The target was a blue (type 1) copper domain-containing protein from unclassified Gemmatimonadota, possibly a single domain of it. Its site lay mostly in loops, and the binder was a helical minibinder of 68 residues.

Target sequence: MPVTVIDSMHVIVAMRDFAFHPDSIAVPPGGTVTWVNCEDVGVEPHTTTSDTTGIWDSSDLSPGARFSHRFPAVGVFPYHCTPHRSIGMVGKVVVR

Starting binder: NLEDRVDSMNRAEQEQMADVLEAAAGGDESFAVPFKELRTLLDGYYAEASGRRKIRRLMKPLIRALLQ

Predicted complex (target, then binder):
Amino acid sequence: MPVTVIDSMHVIVAMRDFAFHPDSIAVPPGGTVTWVNCEDVGVEPHTTTSDTTGIWDSSDLSPGARFSHRFPAVGVFPYHCTPHRSIGMVGKVVVR
Amino acid sequence: NLEDRVDSMNRAEQEQMADVLEAAAGGDESFAVPFKELRTLLDGYYAEASGRRKIRRLMKPLIRALLQ
């Protein structure tokens, strides 16, 4: 799944093959990131879940489902897919 | 290295590797979902190119985490 940027304030991240595509992105303060589960066969759902508890957690996203989060403040926000963290399904959002 | 050898493994070899990986994990619950997914792919999706791709994409990091 290629990376899709709607504009500088809205970035799309695909979840496919047990990875985030891309696994590191940047948005300006106030920007929104949307994660889309693009898996095609045979897998459990994915999540997008901030490493810091309480910033965001999509819960399970089945193939085709999506989740969005708006980032109001600058910072670095590492995150993971909860069921696949053990195999390295991780990413980060840089707000700058 | 061993994770690179996955690309040349046939289904029987991948099933044997899955057994080795599960033994190495020793019941660690953080690997439970990945192992369930690996067995699902081997059992039902091996005939499809996308299934074989996902098997490789799943098995390589399991080898890295558990055997290296």

The target's site combined an acidic patch (D17, E39 and D40, with R16 nearby), hydrophobic side chains (F18, V41, V43 and I87) and a more polar area around E44, H84 and S86. The binder's third helix ran past target G42, E44 and the loop from P83 to I87, while its fourth reached from the acidic patch to F18 and I87. All structures and effects on binding came from computer modelling, not from measurement.

Round 1 made L41S and K54H in the starting binder, and predicted binding was weaker. Binder K54 had formed salt bridges with target D17, E39 and D40, whereas binder L41 only grazed the surface. The variant could not be placed reliably, but a mostly neutral histidine would be a poor substitute for lysine among those acids.

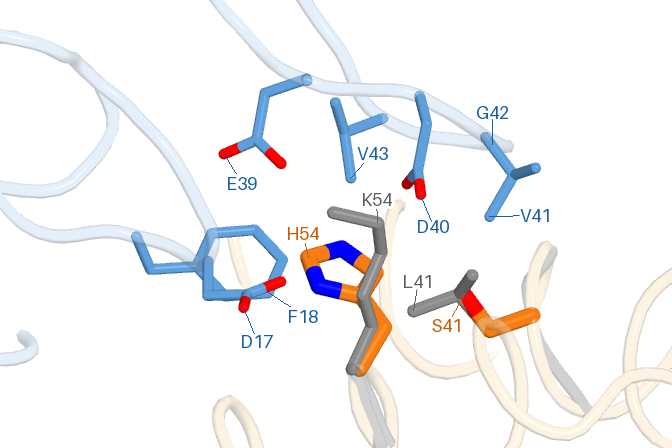
K54H and L41S on the earlier pose near target D17, F18, E39 and D40, with old side chains gray, new ones orange and target residues blue. Each close-up shows one of several predicted models, with close polar atoms joined by dashes; the text follows the consensus of the predictions, so the two can differ.

Round 2 paired K36Y with K54H and also came out behind the start in the prediction. Binder K36 had made a salt bridge with target E44, so both edits removed a positive charge facing an acid. That may be why no dependable pose emerged.

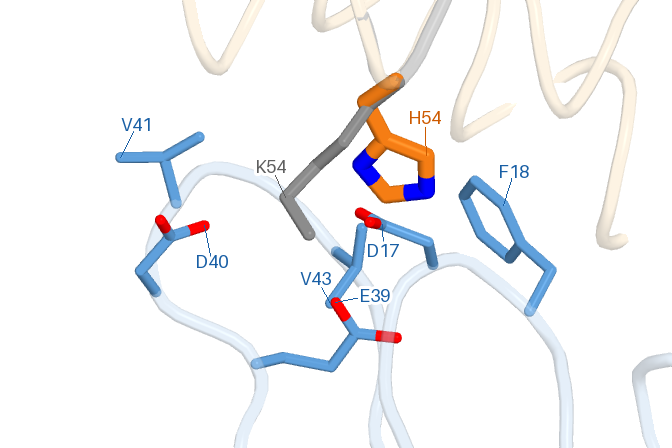
K54H overlaid on the earlier pose, near target D17, E39 and D40.

In round 3, K54W with R57H underperformed in silico. Binder R57 had rested against target D17, and tryptophan at binder position 54 offered the acidic patch bulk without charge. The new contacts were uncertain.

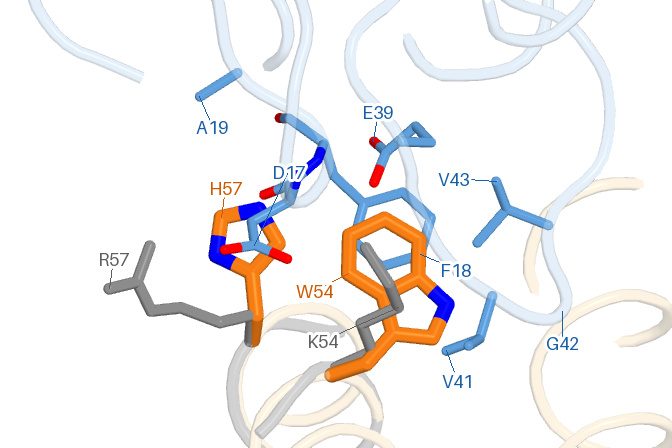
K54W and R57H on the earlier pose, beside target D17, F18 and E39.

Round 4 introduced E37D and Y45G, which were predicted to strengthen binding greatly. Binder D37 kept the glutamate's hydrogen bonds to target H84 and the E44 backbone and added packing against F18, despite lying near E44's negative charge. Binder G45 gave up the tyrosine's contacts with target V41 and G42. Elsewhere, binder V33, K36 and L41 gained packing on target H84, E44 and F18, respectively. Smaller side chains may have let the helix settle closer, though neither edit was tested alone. This became the best design so far.

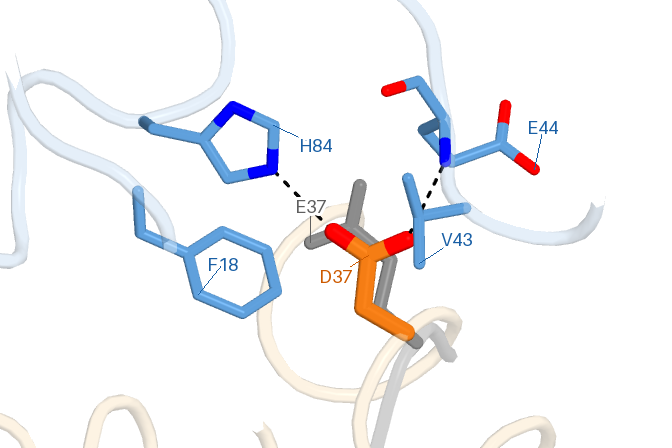
E37D with target F18, V43, E44 and H84.

Built on that design, round 5 tried P34L and R57K, and predicted binding was much weaker. Binder P34 had sat against target I87, and binder R57 had by now formed a salt bridge with target D17. With no trustworthy pose the cause stayed open, although lysine preserved the charge and replacing proline was the more drastic change.

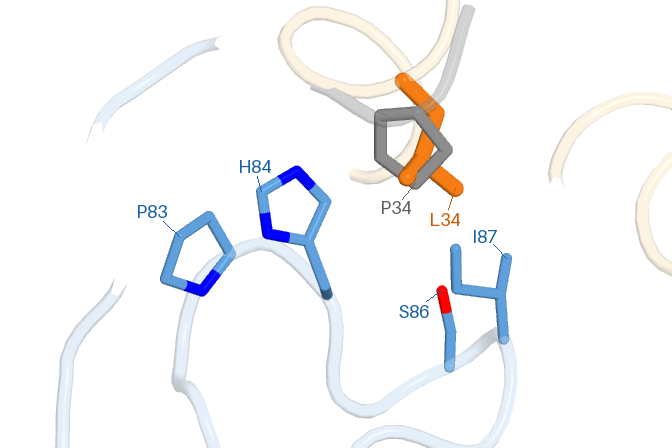
P34L among target P83, H84, S86 and I87.

V33E and L41V, in round 6, fell far behind in the prediction. Binder V33 had nestled against target E44, P83 and H84, and binder L41 against target F18 and V43. The variant found no clear placement, plausibly because glutamate repelled target E44 while the shorter valine covered less hydrophobic surface.

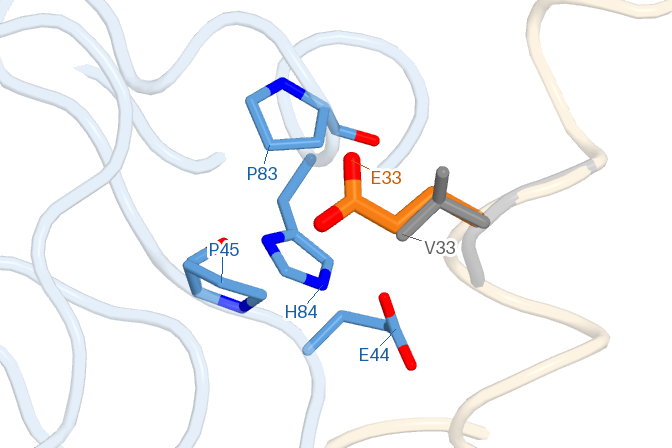
V33E on the earlier pose, near target E44, P83 and H84.

Round 7 combined R53K with R57E and underperformed badly in silico. Both binder arginines had paired with target D17. New contacts could not be assigned, but the glutamate probably turned an attraction into a repulsion.

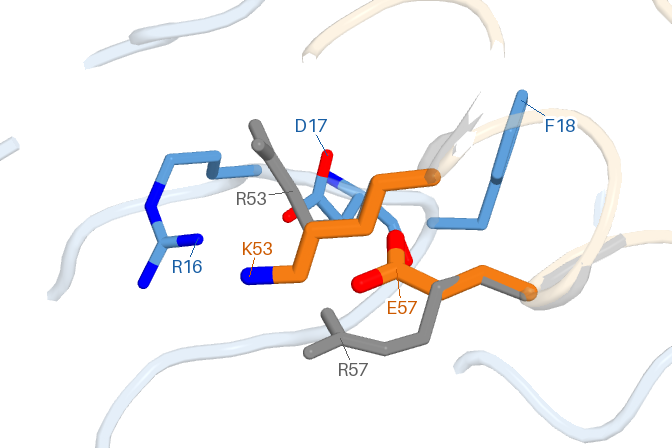
R53K and R57E on the earlier pose, with target R16, D17 and F18.

Round 8's S30V and L58E were predicted to weaken binding sharply. Binder S30 had a backbone hydrogen bond with target S86, which valine could in principle retain. Binder L58 had covered target F18 and I87, where burying a charge would likely be costly. No reliable pose was available to confirm this.

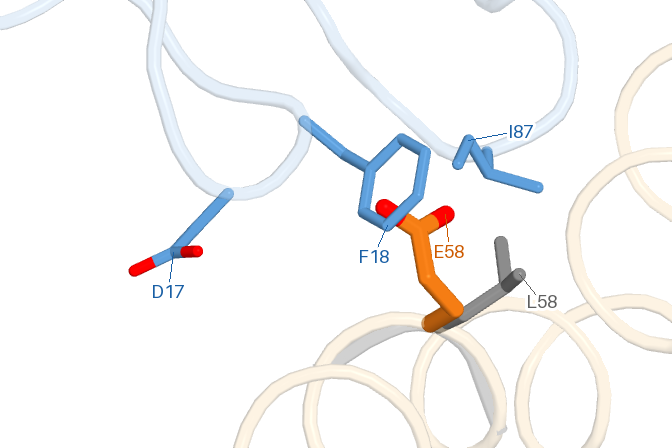
L58E on the earlier pose, near target D17, F18 and I87.

With D37A and K54E in round 9, predicted binding was again far weaker. Alanine could not supply binder D37's hydrogen bonds to target E44 and H84, and glutamate reversed the charge facing the acidic patch. Either could explain why the binder's position became uncertain.

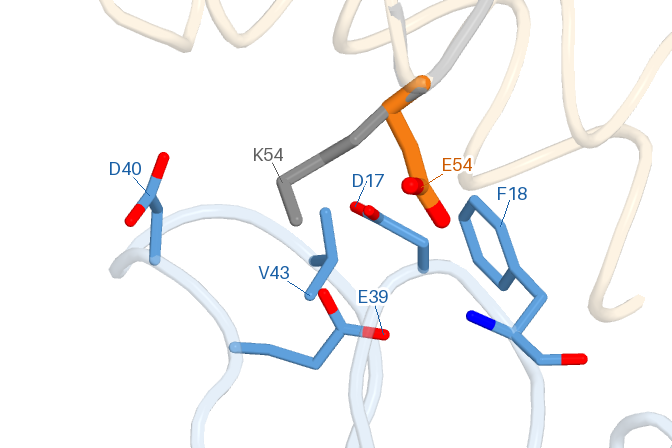
K54E on the earlier pose, beside target D17, E39 and D40.

Round 10 tested V33A and K36R, leaving predicted binding about unchanged. Binder A33 still touched target E44 and P83, though not H84, and binder R36 kept the salt bridge to target E44. Some packing was lost, including binder L41 on target F18, but preserving each position's chemical character seemed enough. The edits were not kept.

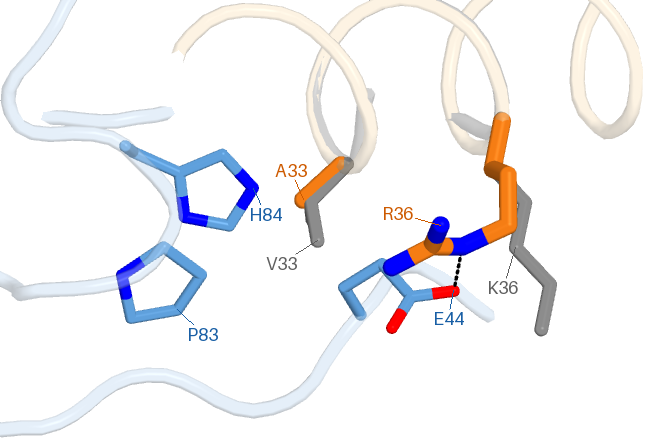
V33A and K36R with target E44, P83 and H84.

In round 11, R57K and P61L came out far ahead in the prediction. Binder K57 traded the salt bridge with target D17 for a hydrogen bond to its backbone, and no longer sat close to the positive target R16. Binder L61 lay against target I87 as the proline had, and binder F31 now reached I87 too. Less repulsion and a better hydrophobic fit may both have contributed. Since R57K was also in round 5, that loss now pointed toward P34L. Both edits joined E37D and Y45G in the best design so far.

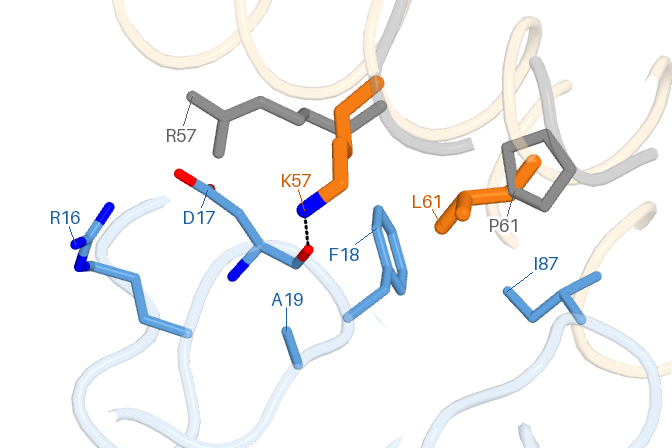
R57K and P61L with target R16, D17, F18 and I87.

Round 12 added G45D and K57F, and underperformed that new design in silico. Binder G45 had only brushed target V41, and the aspartate made no lasting contact. Binder F57 leaned on target D17 without the lysine's hydrogen bond, a loss that new packing of binder K54 on target F18 apparently did not offset.

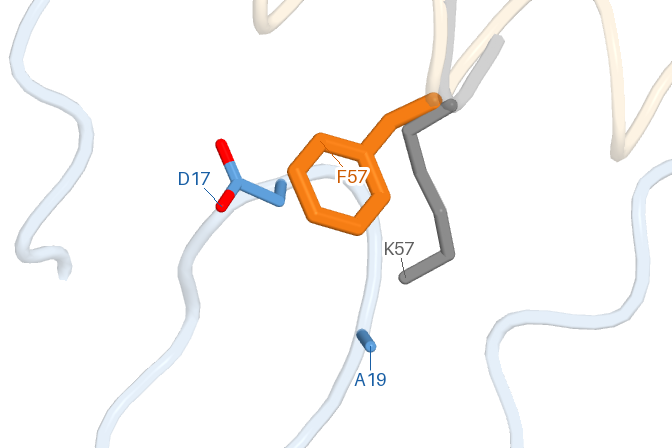
K57F beside target D17 and A19.

R53T and K54G followed in round 13, and predicted binding dropped steeply. Both binder positions lost their salt bridges to the acidic patch: T53 held no steady contact, and G54 merely skimmed target F18. Binder K57 switched to a salt bridge with target D17 and binder L61 reached target F18, seemingly too little to compensate.

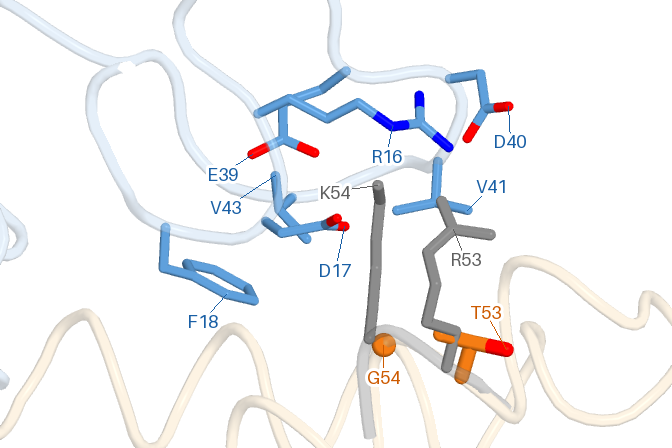
K54G and R53T with target R16, D17, E39 and D40.

Round 14 brought S50G and L61W, which finished far behind in the prediction. Binder position 50 stayed at the fringe of target D40 and V41, and binder W61 still lay on target I87. The contacts did not explain the loss; an oversized ring or a helix loosened by glycine were both possible.

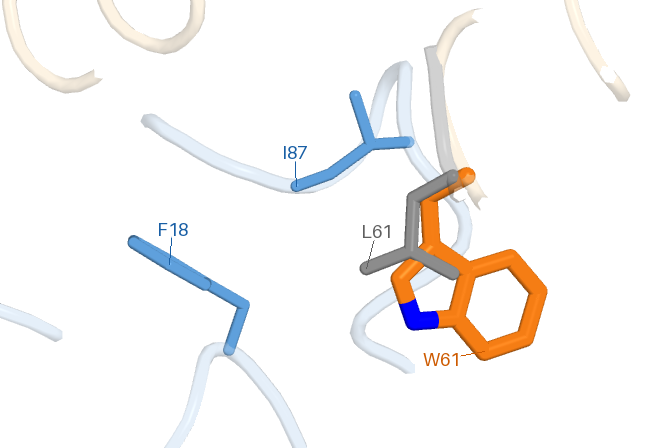
L61W next to target F18 and I87.

In round 15, V33L and K36N were predicted to weaken binding. Binder L33 kept target E44 and P83 but lost H84, while binder N36 replaced the salt bridge to target E44 with a hydrogen bond. Alanine had lost the same H84 contact without evident cost in round 10, so the missing charge or leucine's bulk seemed the likelier cause.

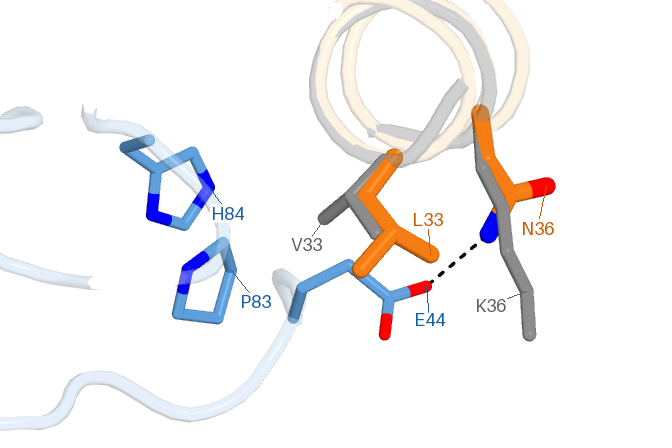
V33L and K36N with target E44, P83 and H84.

Round 16, with K36L and K54E, underperformed heavily in silico. Leucine could not form the lysine's salt bridge to target E44, and glutamate again set a negative charge against the acidic patch. As in round 9, no convincing pose resulted.

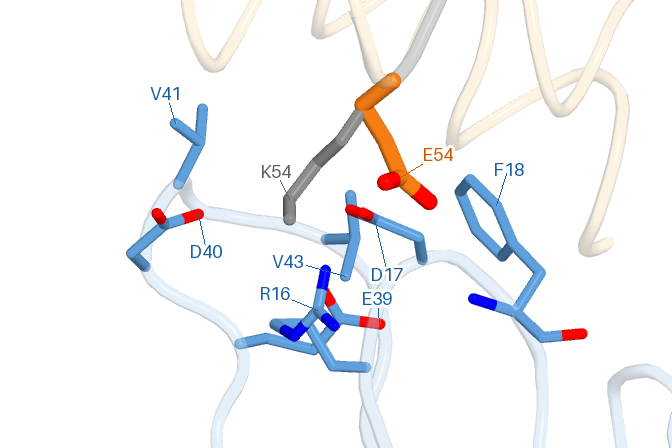
K54E on the earlier pose, near target R16, D17, E39 and D40.

Round 17 restored two starting residues through D37E and K57R, and predicted binding was much weaker. Binder E37 kept its hydrogen bond to target H84 but lost the one to the E44 backbone, along with packing on F18 and V43. Binder R57 retained the bond to target D17's backbone and added packing. The contacts thus suggested that aspartate's shorter reach mattered, without isolating it.

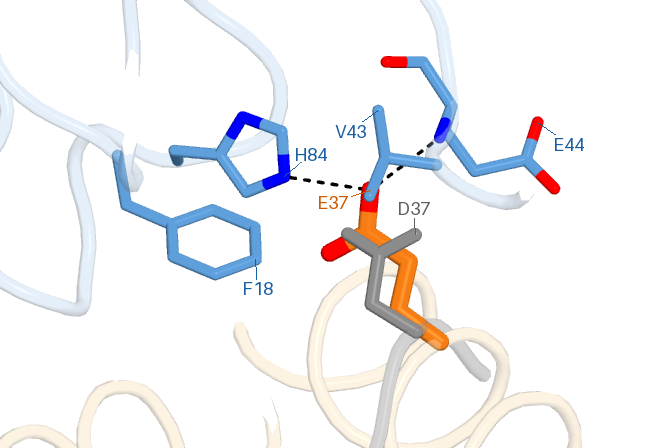
D37E with target F18, V43, E44 and H84.

V33S and P34N put round 18 far behind in the prediction. Binder S33 touched only target P83, losing E44 and H84. Binder N34 stayed on target I87 and gained a hydrogen bond to S86, but this stretch appeared to prefer compact nonpolar side chains.

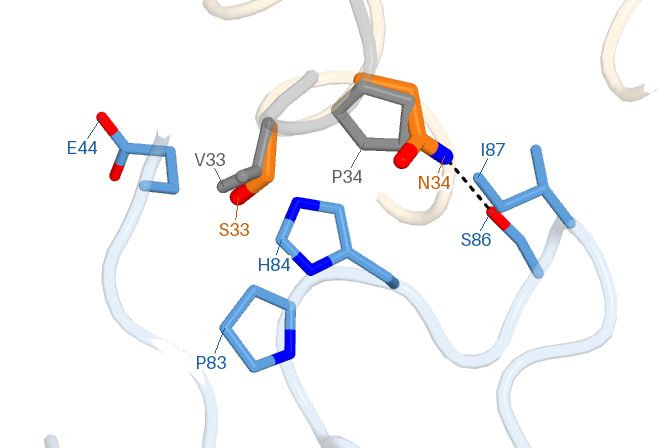
P34N and V33S with target E44, P83, H84, S86 and I87.

Round 19 made K54Y and L61F, which were predicted to weaken binding greatly. Tyrosine removed the charge facing target D17, E39 and D40, and phenylalanine put a larger group where leucine had met target I87. The pose was unresolved, so their shares of the loss were unclear.

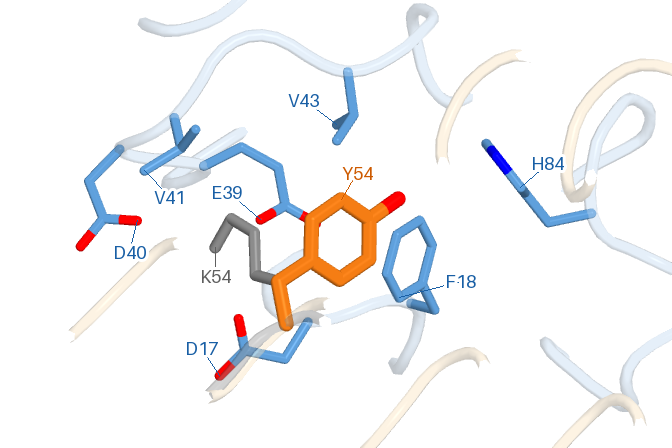
K54Y on the earlier pose, beside target D17, F18, E39 and D40.

The best design overall was that of round 11, carrying E37D, Y45G, R57K and P61L. It far outperformed the start in silico, with a confidently modelled interface.

Final binder: NLEDRVDSMNRAEQEQMADVLEAAAGGDESFAVPFKDLRTLLDGGYAEASGRRKIRKLMKLLIRALLQ

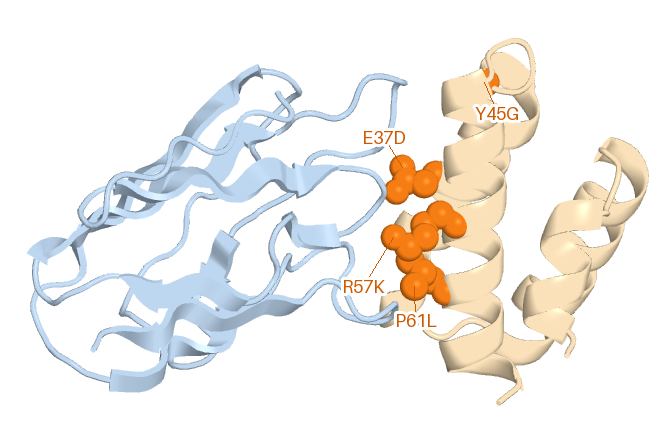
The whole final complex, with the target pale blue, the binder pale orange and side chains that differ from the start as orange spheres.

The predictions favored a binder that met the target's acids with positive charge: R53 and K54 at the acidic patch, K57 at the backbone of target D17, and lysine or arginine at position 36 beside target E44. They also favored a short hydrogen-bond acceptor, binder D37, at target H84 and the E44 backbone, together with glycine at binder position 45. Nonpolar packing came from binder F31, P34, L61 and L62 around target I87, binder L58 on target F18, binder L41 on target V43, and valine or alanine at binder position 33.

Because edits came in pairs, these preferences remained inferences. Every variant that replaced binder K54 fell behind in the prediction. The other binder changes to avoid, on this evidence, were acids at 33, 57 or 58, neutral residues at 36, replacement of P34 or D37, and aromatic rings at 61.